The binder, a nanobody, covers a patch of a DUF3858 domain-containing protein where an arginine-rich helix lies beside strands and loops bearing small and hydrophobic residues.

Target: MSFQAEDNADFRVAGGMAVPDPPGGESVRGLYATASAPANETPFYCNASLREETYRLQFPANAPIIAIPASQRFSNAAGEYRVDWSREGQDVVVRHRLQQNAVRGPEALCQPQDYTAFRALYREVRRGFRGQVLYGKLPGAGG

Starting nanobody: EVQLVESGGGLVQAGGSLRLSCVASGIDDDLDYMAWYRQPPGNERDWVATILDDDTYYADSVKGRFTVSRDNAKNTLYLQMNSLEPEDTATYYCWDWDFRIWGQGTLVTVSS

Predicted starting complex, target first:
């Protein structure tokens, strides 16, 4: 799955640009909610899955790109998460890959003690989506 | 509810130091993506420093003098300001990218 974002912000001041809010698809929105919850006291379904998403952040032709987030990888019992940041001219491309493991096999019914690993995995997903590209003031914007 | 509260501003002589704090409340311990901005009297808000996870970035005008850091156990972002100059006079604001909120600001005045 791939998405395109464009920042309409005033480039008269240096700032940061992140991917837009995760798309309305249940998979990403649901993972965000899990990352925010401090605990889960009931059994929950934990199906194995693989999700991949690509975002393209477009910057004006002469806007300075000061920094992009470092690519990261995370792995634990619940799965693996990877975010790759790259620059293609005046575009910054962000690729996310999230693999959830079959922690409890085909019945996929996790217990409350399994939650900690899933929360840790999903917090890394949230961190990956919250990365921001730092950009500078457009040349001549002060003129 | 999520709130940011800046403190630590005040009057200081040129060459002096101040440490600003931004205490976050109503959130978990994720203070990984935050920034400091400042607004000089009668001027536009200007970028000062950004923390992205473990990486830090600074405006050219403050490099080597200012250091941004955080203490996640206290939900607090810091700005250590050394070798202050009159041009650093401004109201300083912290900004949280995740919640897209500003604090109320803390005034720093640097006298010659």
């Amino acid at each position: 799955m791939s998405f395109q974002a464009e920042d309409n912000a005033d480039f008269r001041v240096a700032g940061g640009m992140a991917v837009p809010d995760p798309p309305g698809g249940e998979s990403v929105r649901g993972l965000y909610a899990t990352a925010s919850a401090p605990a889960n006291e009931t059994p929950f379904y934990c199906n194995a899955s693989l999700r991949e998403e690509t975002y393209r952040l477009q910057f004006p032709a002469n806007a300075p790109i000061i920094a992009i987030p470092a690519s990261q990888r995370f792995s634990n019992a619940a799965g693996e998460y990877r975010v790759d940041w790259s620059r293609e001219g005046q575009d910054v491309v962000v690729r996310h890959r999230l693999q959830q493991n079959a922690v409890r096999g085909p019945e996929a019914l996790c217990q409350p003690q399994d939650y900690t690993a899933f929360r840790a995995l999903y917090r890394e997903v949230r961190r990956g989506f919250r990365g921001q590209v730092l950009y500078g003031k457009l040349p001549g914007a002060g003129g | 509810e999520v709130q940011l509260v800046e403190s630590g501003g005040g009057l200081v002589q040129a060459g002096g130091s101040l440490r600003l704090s931004c205490v976050a409340s109503g959130i978990d311990d994720d203070l990984d993506y935050m920034a400091w901005y400042r607004q000089p009297p009668g001027n536009e808000r200007d970028w000062v420093a950004t923390i992205l996870d473990d990486d830090t970035y600074y405006a050219d005008s403050v490099k080597g003098r200012f250091t941004v850091s955080r203490d996640n156990a206290k939900n607090t972002l810091y700005l250590q300001m050394n070798s202050l100059e009159p041009e650093d006079t401004a109201t300083y604001y912290c900004w949280d990218w995740d919640f897209r909120i500003w604090g109320q600001g803390t005034l720093v005045t640097v006298s010659s």

Numbering is sequential along each chain, not an antibody scheme. All structures and mutation effects here are computed predictions, not measurements.

## Mutant 1: W97Y

W97, in the binder's CDR3, rests against the target's G16, M17, A18 and Q132. W97Y is predicted to benefit binding and is carried forward. Tyrosine keeps the G16 and Q132 contacts, and the pose shifts: the binder's Y37 gains a hydrogen bond to the target's A14 backbone, while its Y33 leaves the target's R127. The smaller ring probably lets the nanobody settle more comfortably.

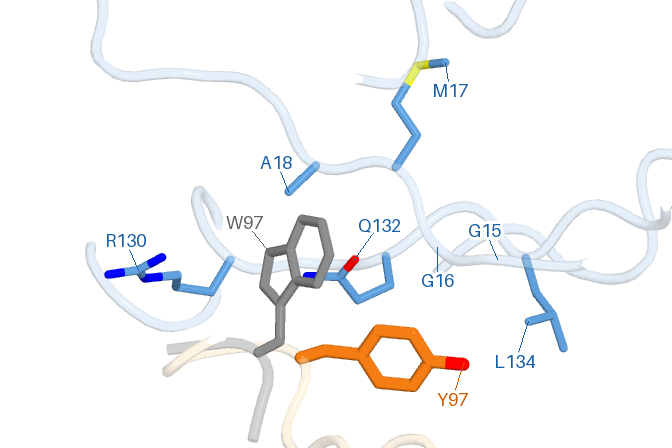
W97Y near the target's G16, M17, A18 and Q132, with the old side chain gray, the new one orange and target residues blue. In every panel, a dashed line is a polar contact in that particular model; the discussion ignores those that don't recur across predictions.

## Mutant 2: D28E

D28, in CDR1, has no lasting contact with the target. When D28E is introduced into the best design so far, predicted binding is essentially unchanged, so D28 stays. Glutamate finds no steady partner either, which may be why its extra length matters little. A new salt bridge from the binder's D32 to the target's R130 brings no evident benefit.

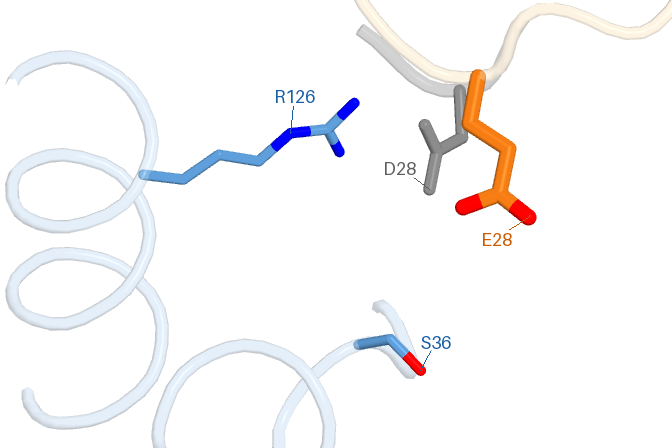
D28E with the target's S36 and R126.

## Mutant 3: Y57L

Y57, in CDR2, lies against the target's A67 and L134. Introducing Y57L is expected to lower binding sharply, and it is dropped. Leucine reaches L134 but loses A67, and a new salt bridge between the binder's E44 and the target's K137 does not compensate. A branched side chain may cover this hydrophobic patch less well than a flat ring.

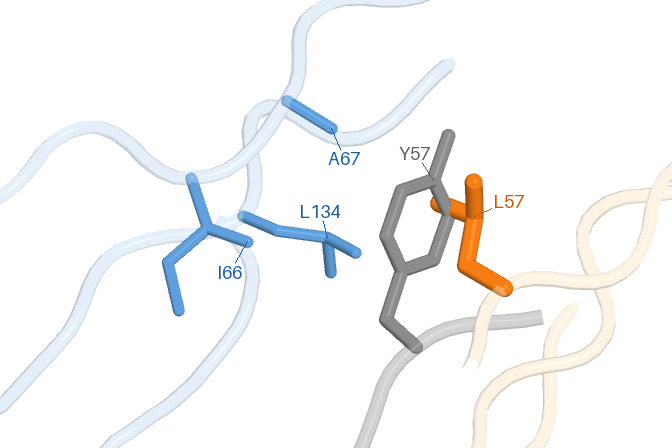
Y57L beside the target's I66, A67 and L134.

## Mutant 4: T50R

T50, also in CDR2, touches the target's L134. The T50R mutant is predicted to be a far worse binder than the best design so far, so T50 stays. No reliable pose emerges, leaving no new contacts to interpret. Plausibly, a long, charged side chain cannot fit where threonine meets leucine.

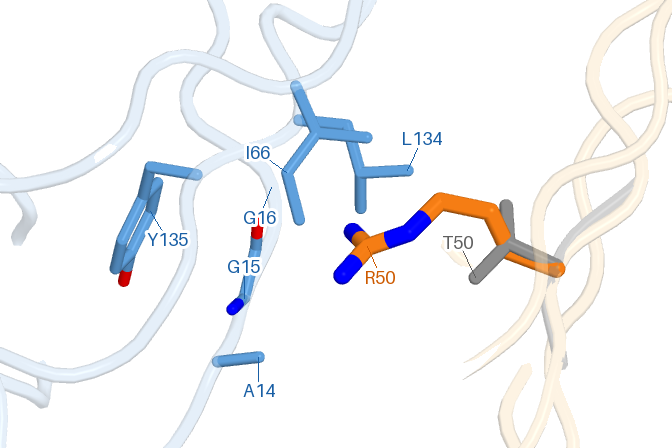
T50R laid onto the earlier design's pose, near the target's A14, G15, G16, I66 and L134.

## Mutant 5: Y57I

This mutation puts a beta-branched isoleucine in place of the CDR2 ring covering the target's A67 and L134. With Y57I, modelled binding appears greatly diminished, and the mutation is discarded. The binder cannot be placed with confidence, but together with Y57L the result suggests that hydrophobicity alone is not enough here.

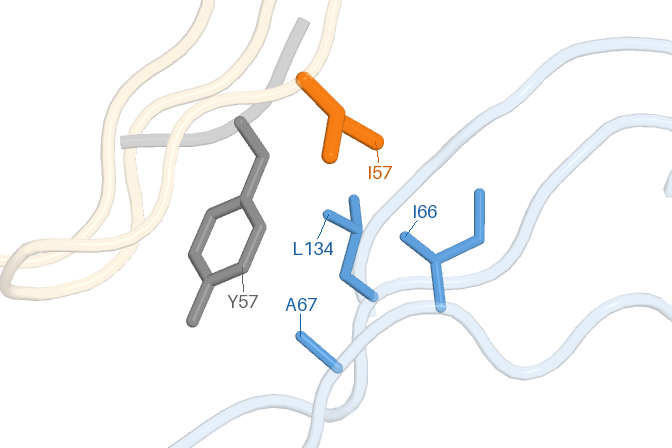
Y57I with the target's I66, A67 and L134.

## Mutant 6: D29E

In the best design so far, CDR1's D29 forms salt bridges with the target's R123 and R126. Modelling suggests that with D29E the binder retains its affinity, without gain, so D29 stays. Glutamate pairs only with R126, and the binder's Y33 picks up the target's G131. Keeping a negative charge near the helix seems sufficient.

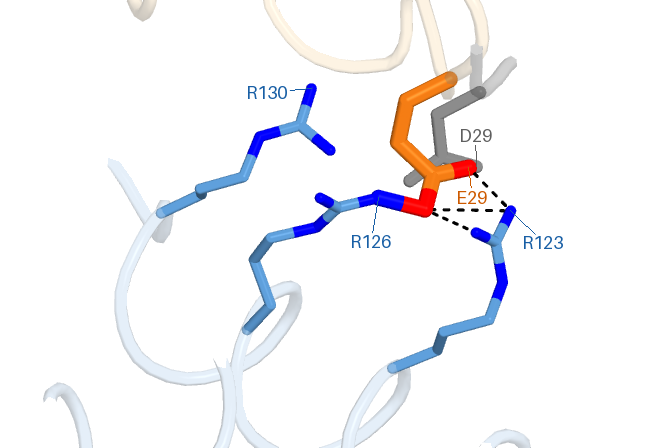
D29E near the target's R123, R126 and R130.

## Mutant 7: D29L

The same aspartate, paired with the target's R123 and R126, now becomes an uncharged leucine. D29L is predicted to be detrimental to binding and is not kept. Leucine makes no persistent contact, although the binder's D28 takes over R123 and its Y33 and Y97 add packing. Given that glutamate is tolerated, the lost charge is the likely cause.

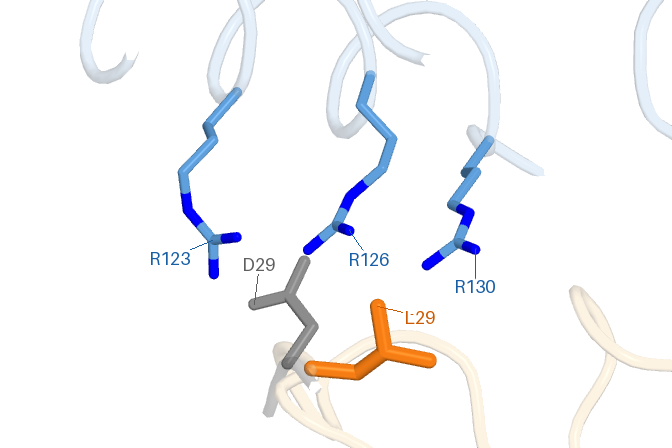
D29L near the target's R123, R126 and R130.

## Mutant 8: T50I

The binder's T50 sits against the target's L134, and isoleucine keeps its branching while replacing the hydroxyl with an ethyl group. When T50I is introduced, predicted binding is weakened, so threonine remains. Isoleucine still touches L134, but the pose moves: the binder's Y37 loses the target's V13, and its Y33 regains the target's R127. The extra bulk may nudge the binder out of position.

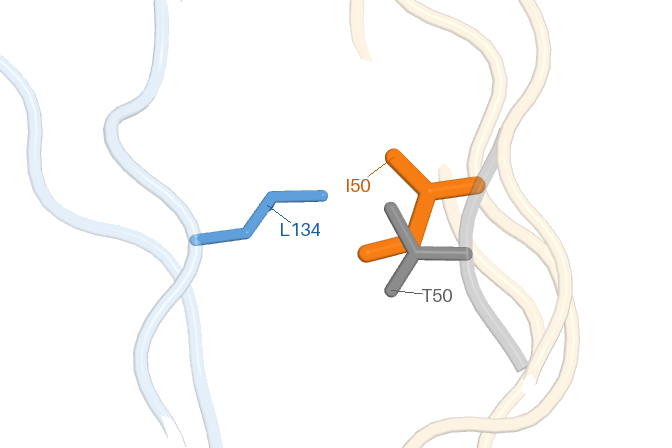
T50I beside the target's L134.

## Mutant 9: D98N

D98, in CDR3, leans on the target's R130, though without the salt bridge it made in the starting design. Introducing D98N is expected to raise binding, and it is carried forward with W97Y. Asparagine keeps the R130 contact, while the binder's Y33 and Y57 gain the target's G131 and I66, respectively. A neutral amide may be cheaper to bury than an unpaired carboxylate, even beside an arginine.

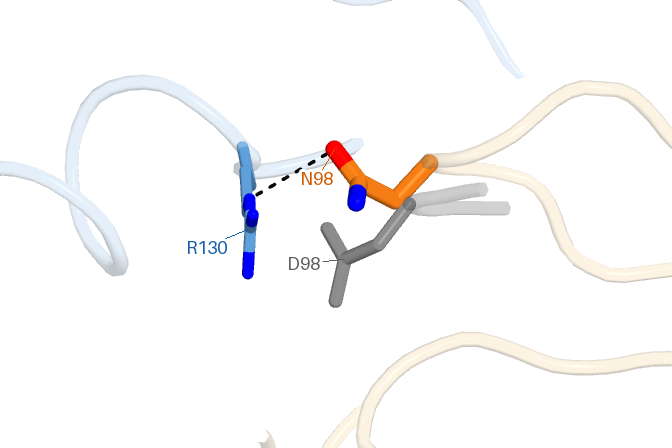
D98N beside the target's R130.

## Mutant 10: Y97W

The binder's Y97 lies over the target's G15, G16 and Q132, and this mutation restores the original tryptophan. The Y97W mutant is predicted to bind less well than the best design so far, so tyrosine stays. Tryptophan touches the same residues, so the contacts do not explain the loss. Its larger ring may fit less well against the glycine backbone.

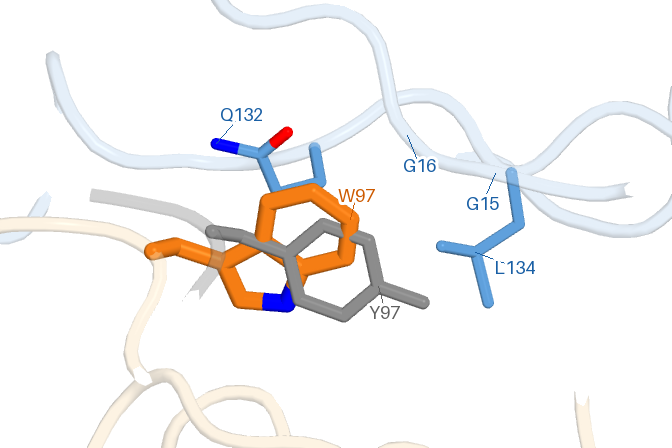
Y97W with the target's G15, G16, Q132 and L134.

## Mutant 11: T50M

Here a longer, flexible methionine replaces the CDR2 threonine that meets the target's L134. In the presence of T50M, computed binding appears much diminished, and the mutation is dropped. Methionine holds on to L134, which the binder's L52 now also touches, but framework residue W47 loses the target's I66. Flexibility apparently cannot make up for added size.

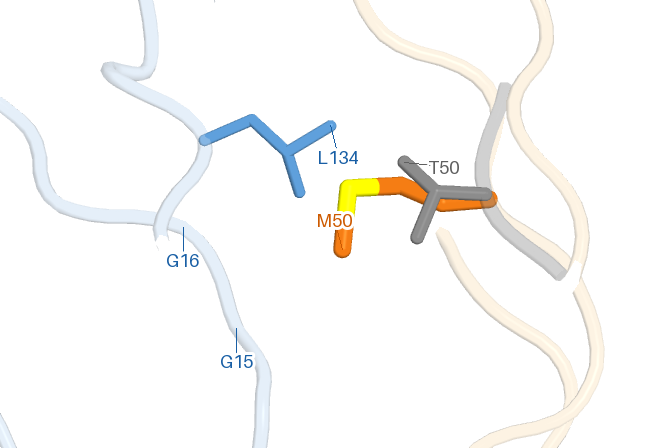
T50M near the target's G15, G16 and L134.

## Mutant 12: Y57H

The binder's Y57 now contacts the target's I66, A67 and L134. Modelling suggests that affinity is about the same with Y57H, and tyrosine is retained. Histidine loses I66 but keeps A67 and L134. Hydrogen bonds also appear from the binder's Y33 to the target's R127 backbone and from its D53 to the target's Q72. Set against leucine and isoleucine, this points to a flat ring as the important feature.

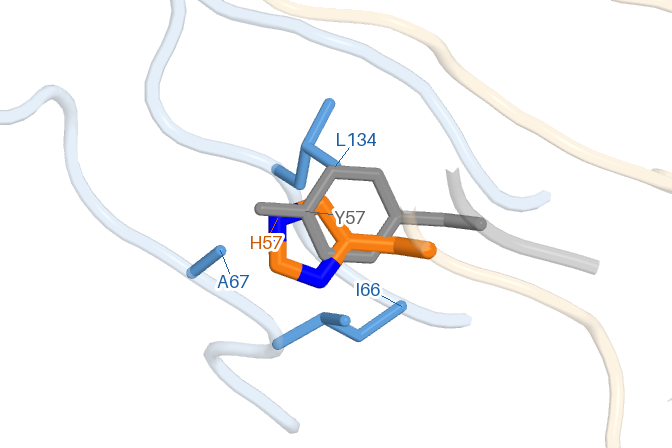
Y57H beside the target's I66, A67 and L134.

## Mutant 13: T50I

Isoleucine again replaces the binder's T50 against the target's L134, this time with D98N present. T50I is predicted to be strongly detrimental here and is discarded. The L134 contact survives, but the binder's W47 loses the target's I66, as with methionine. New contacts from the binder's D29 and N98 to the target's R126 and Q132 do not offset what is probably crowding.

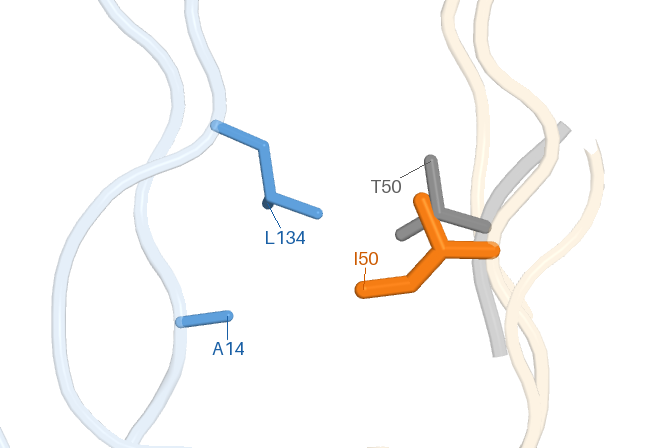
T50I with the target's A14 and L134.

## Mutant 14: Y33N

Y33, in CDR1, lies along the target's R130, G131 and Q132. When Y33N is introduced into the best design so far, predicted binding improves, and the mutation is kept. Asparagine still touches Q132 and forms a hydrogen bond to the R130 backbone, while the binder's Y57 lets go of the target's I66. A well-placed polar bond seems to be worth more here than broad ring packing.

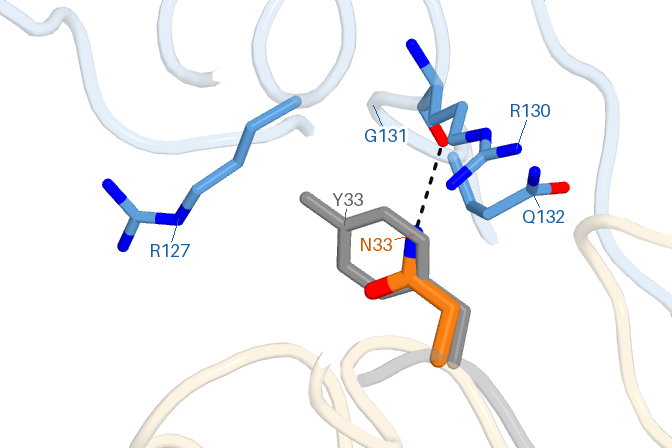
Y33N near the target's R127, R130, G131 and Q132.

## Mutant 15: Y97W

With Y33N in place, tryptophan again replaces the CDR3 tyrosine covering the target's G15, G16 and Q132. Introducing Y97W is expected to lower binding sharply, so Y97 stays. The contacts are again unchanged and offer no explanation, but every comparison at this position favors the smaller ring.

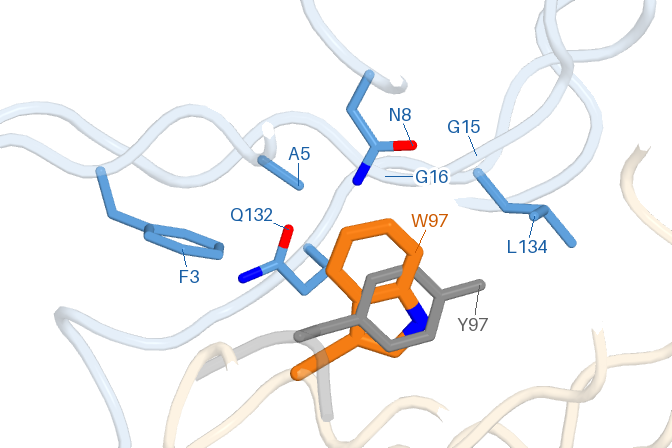
Y97W among target residues including F3, G15, G16, Q132 and L134.

## What the predictions favor

The best design overall combines W97Y, D98N and Y33N. It is predicted to bind far better than the starting nanobody, with a confidently modelled interface.

Final design: EVQLVESGGGLVQAGGSLRLSCVASGIDDDLDNMAWYRQPPGNERDWVATILDDDTYYADSVKGRFTVSRDNAKNTLYLQMNSLEPEDTATYYCWDYNFRIWGQGTLVTVSS

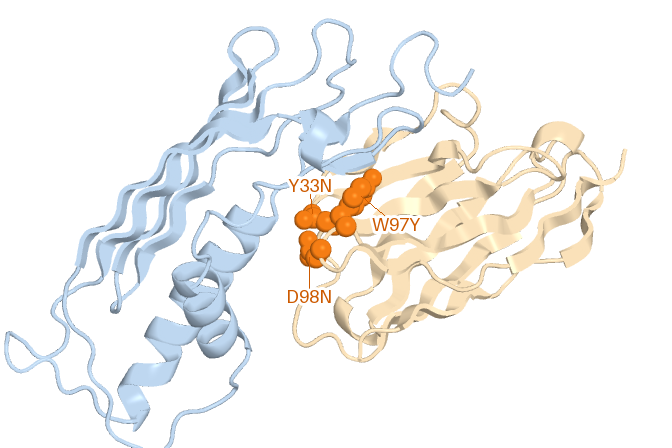
The final complex, with the target pale blue, the binder pale orange and side chains that differ from the start as orange spheres.

Facing the target's helix, the predictions favor acidic residues: the binder's D28, D29 and D53 between them pair with the target's R123, R126, R127 and R130. Position 29 accepts either acid, but leucine fares worse. At positions 33 and 98, next to the target's R130, neutral asparagine is preferred to the original residues.

Over the strands and loops, shape seems to matter most. The binder's Y37 and W47 cover the area around the target's A14, its R100 bonds to the target's G16 backbone, and its T50, L52 and Y57 surround the target's L134. The predictions favor a small threonine at 50, a flat tyrosine or histidine at 57, and tyrosine at 97. They argue against larger side chains at 50, branched aliphatic ones at 57, and tryptophan at 97.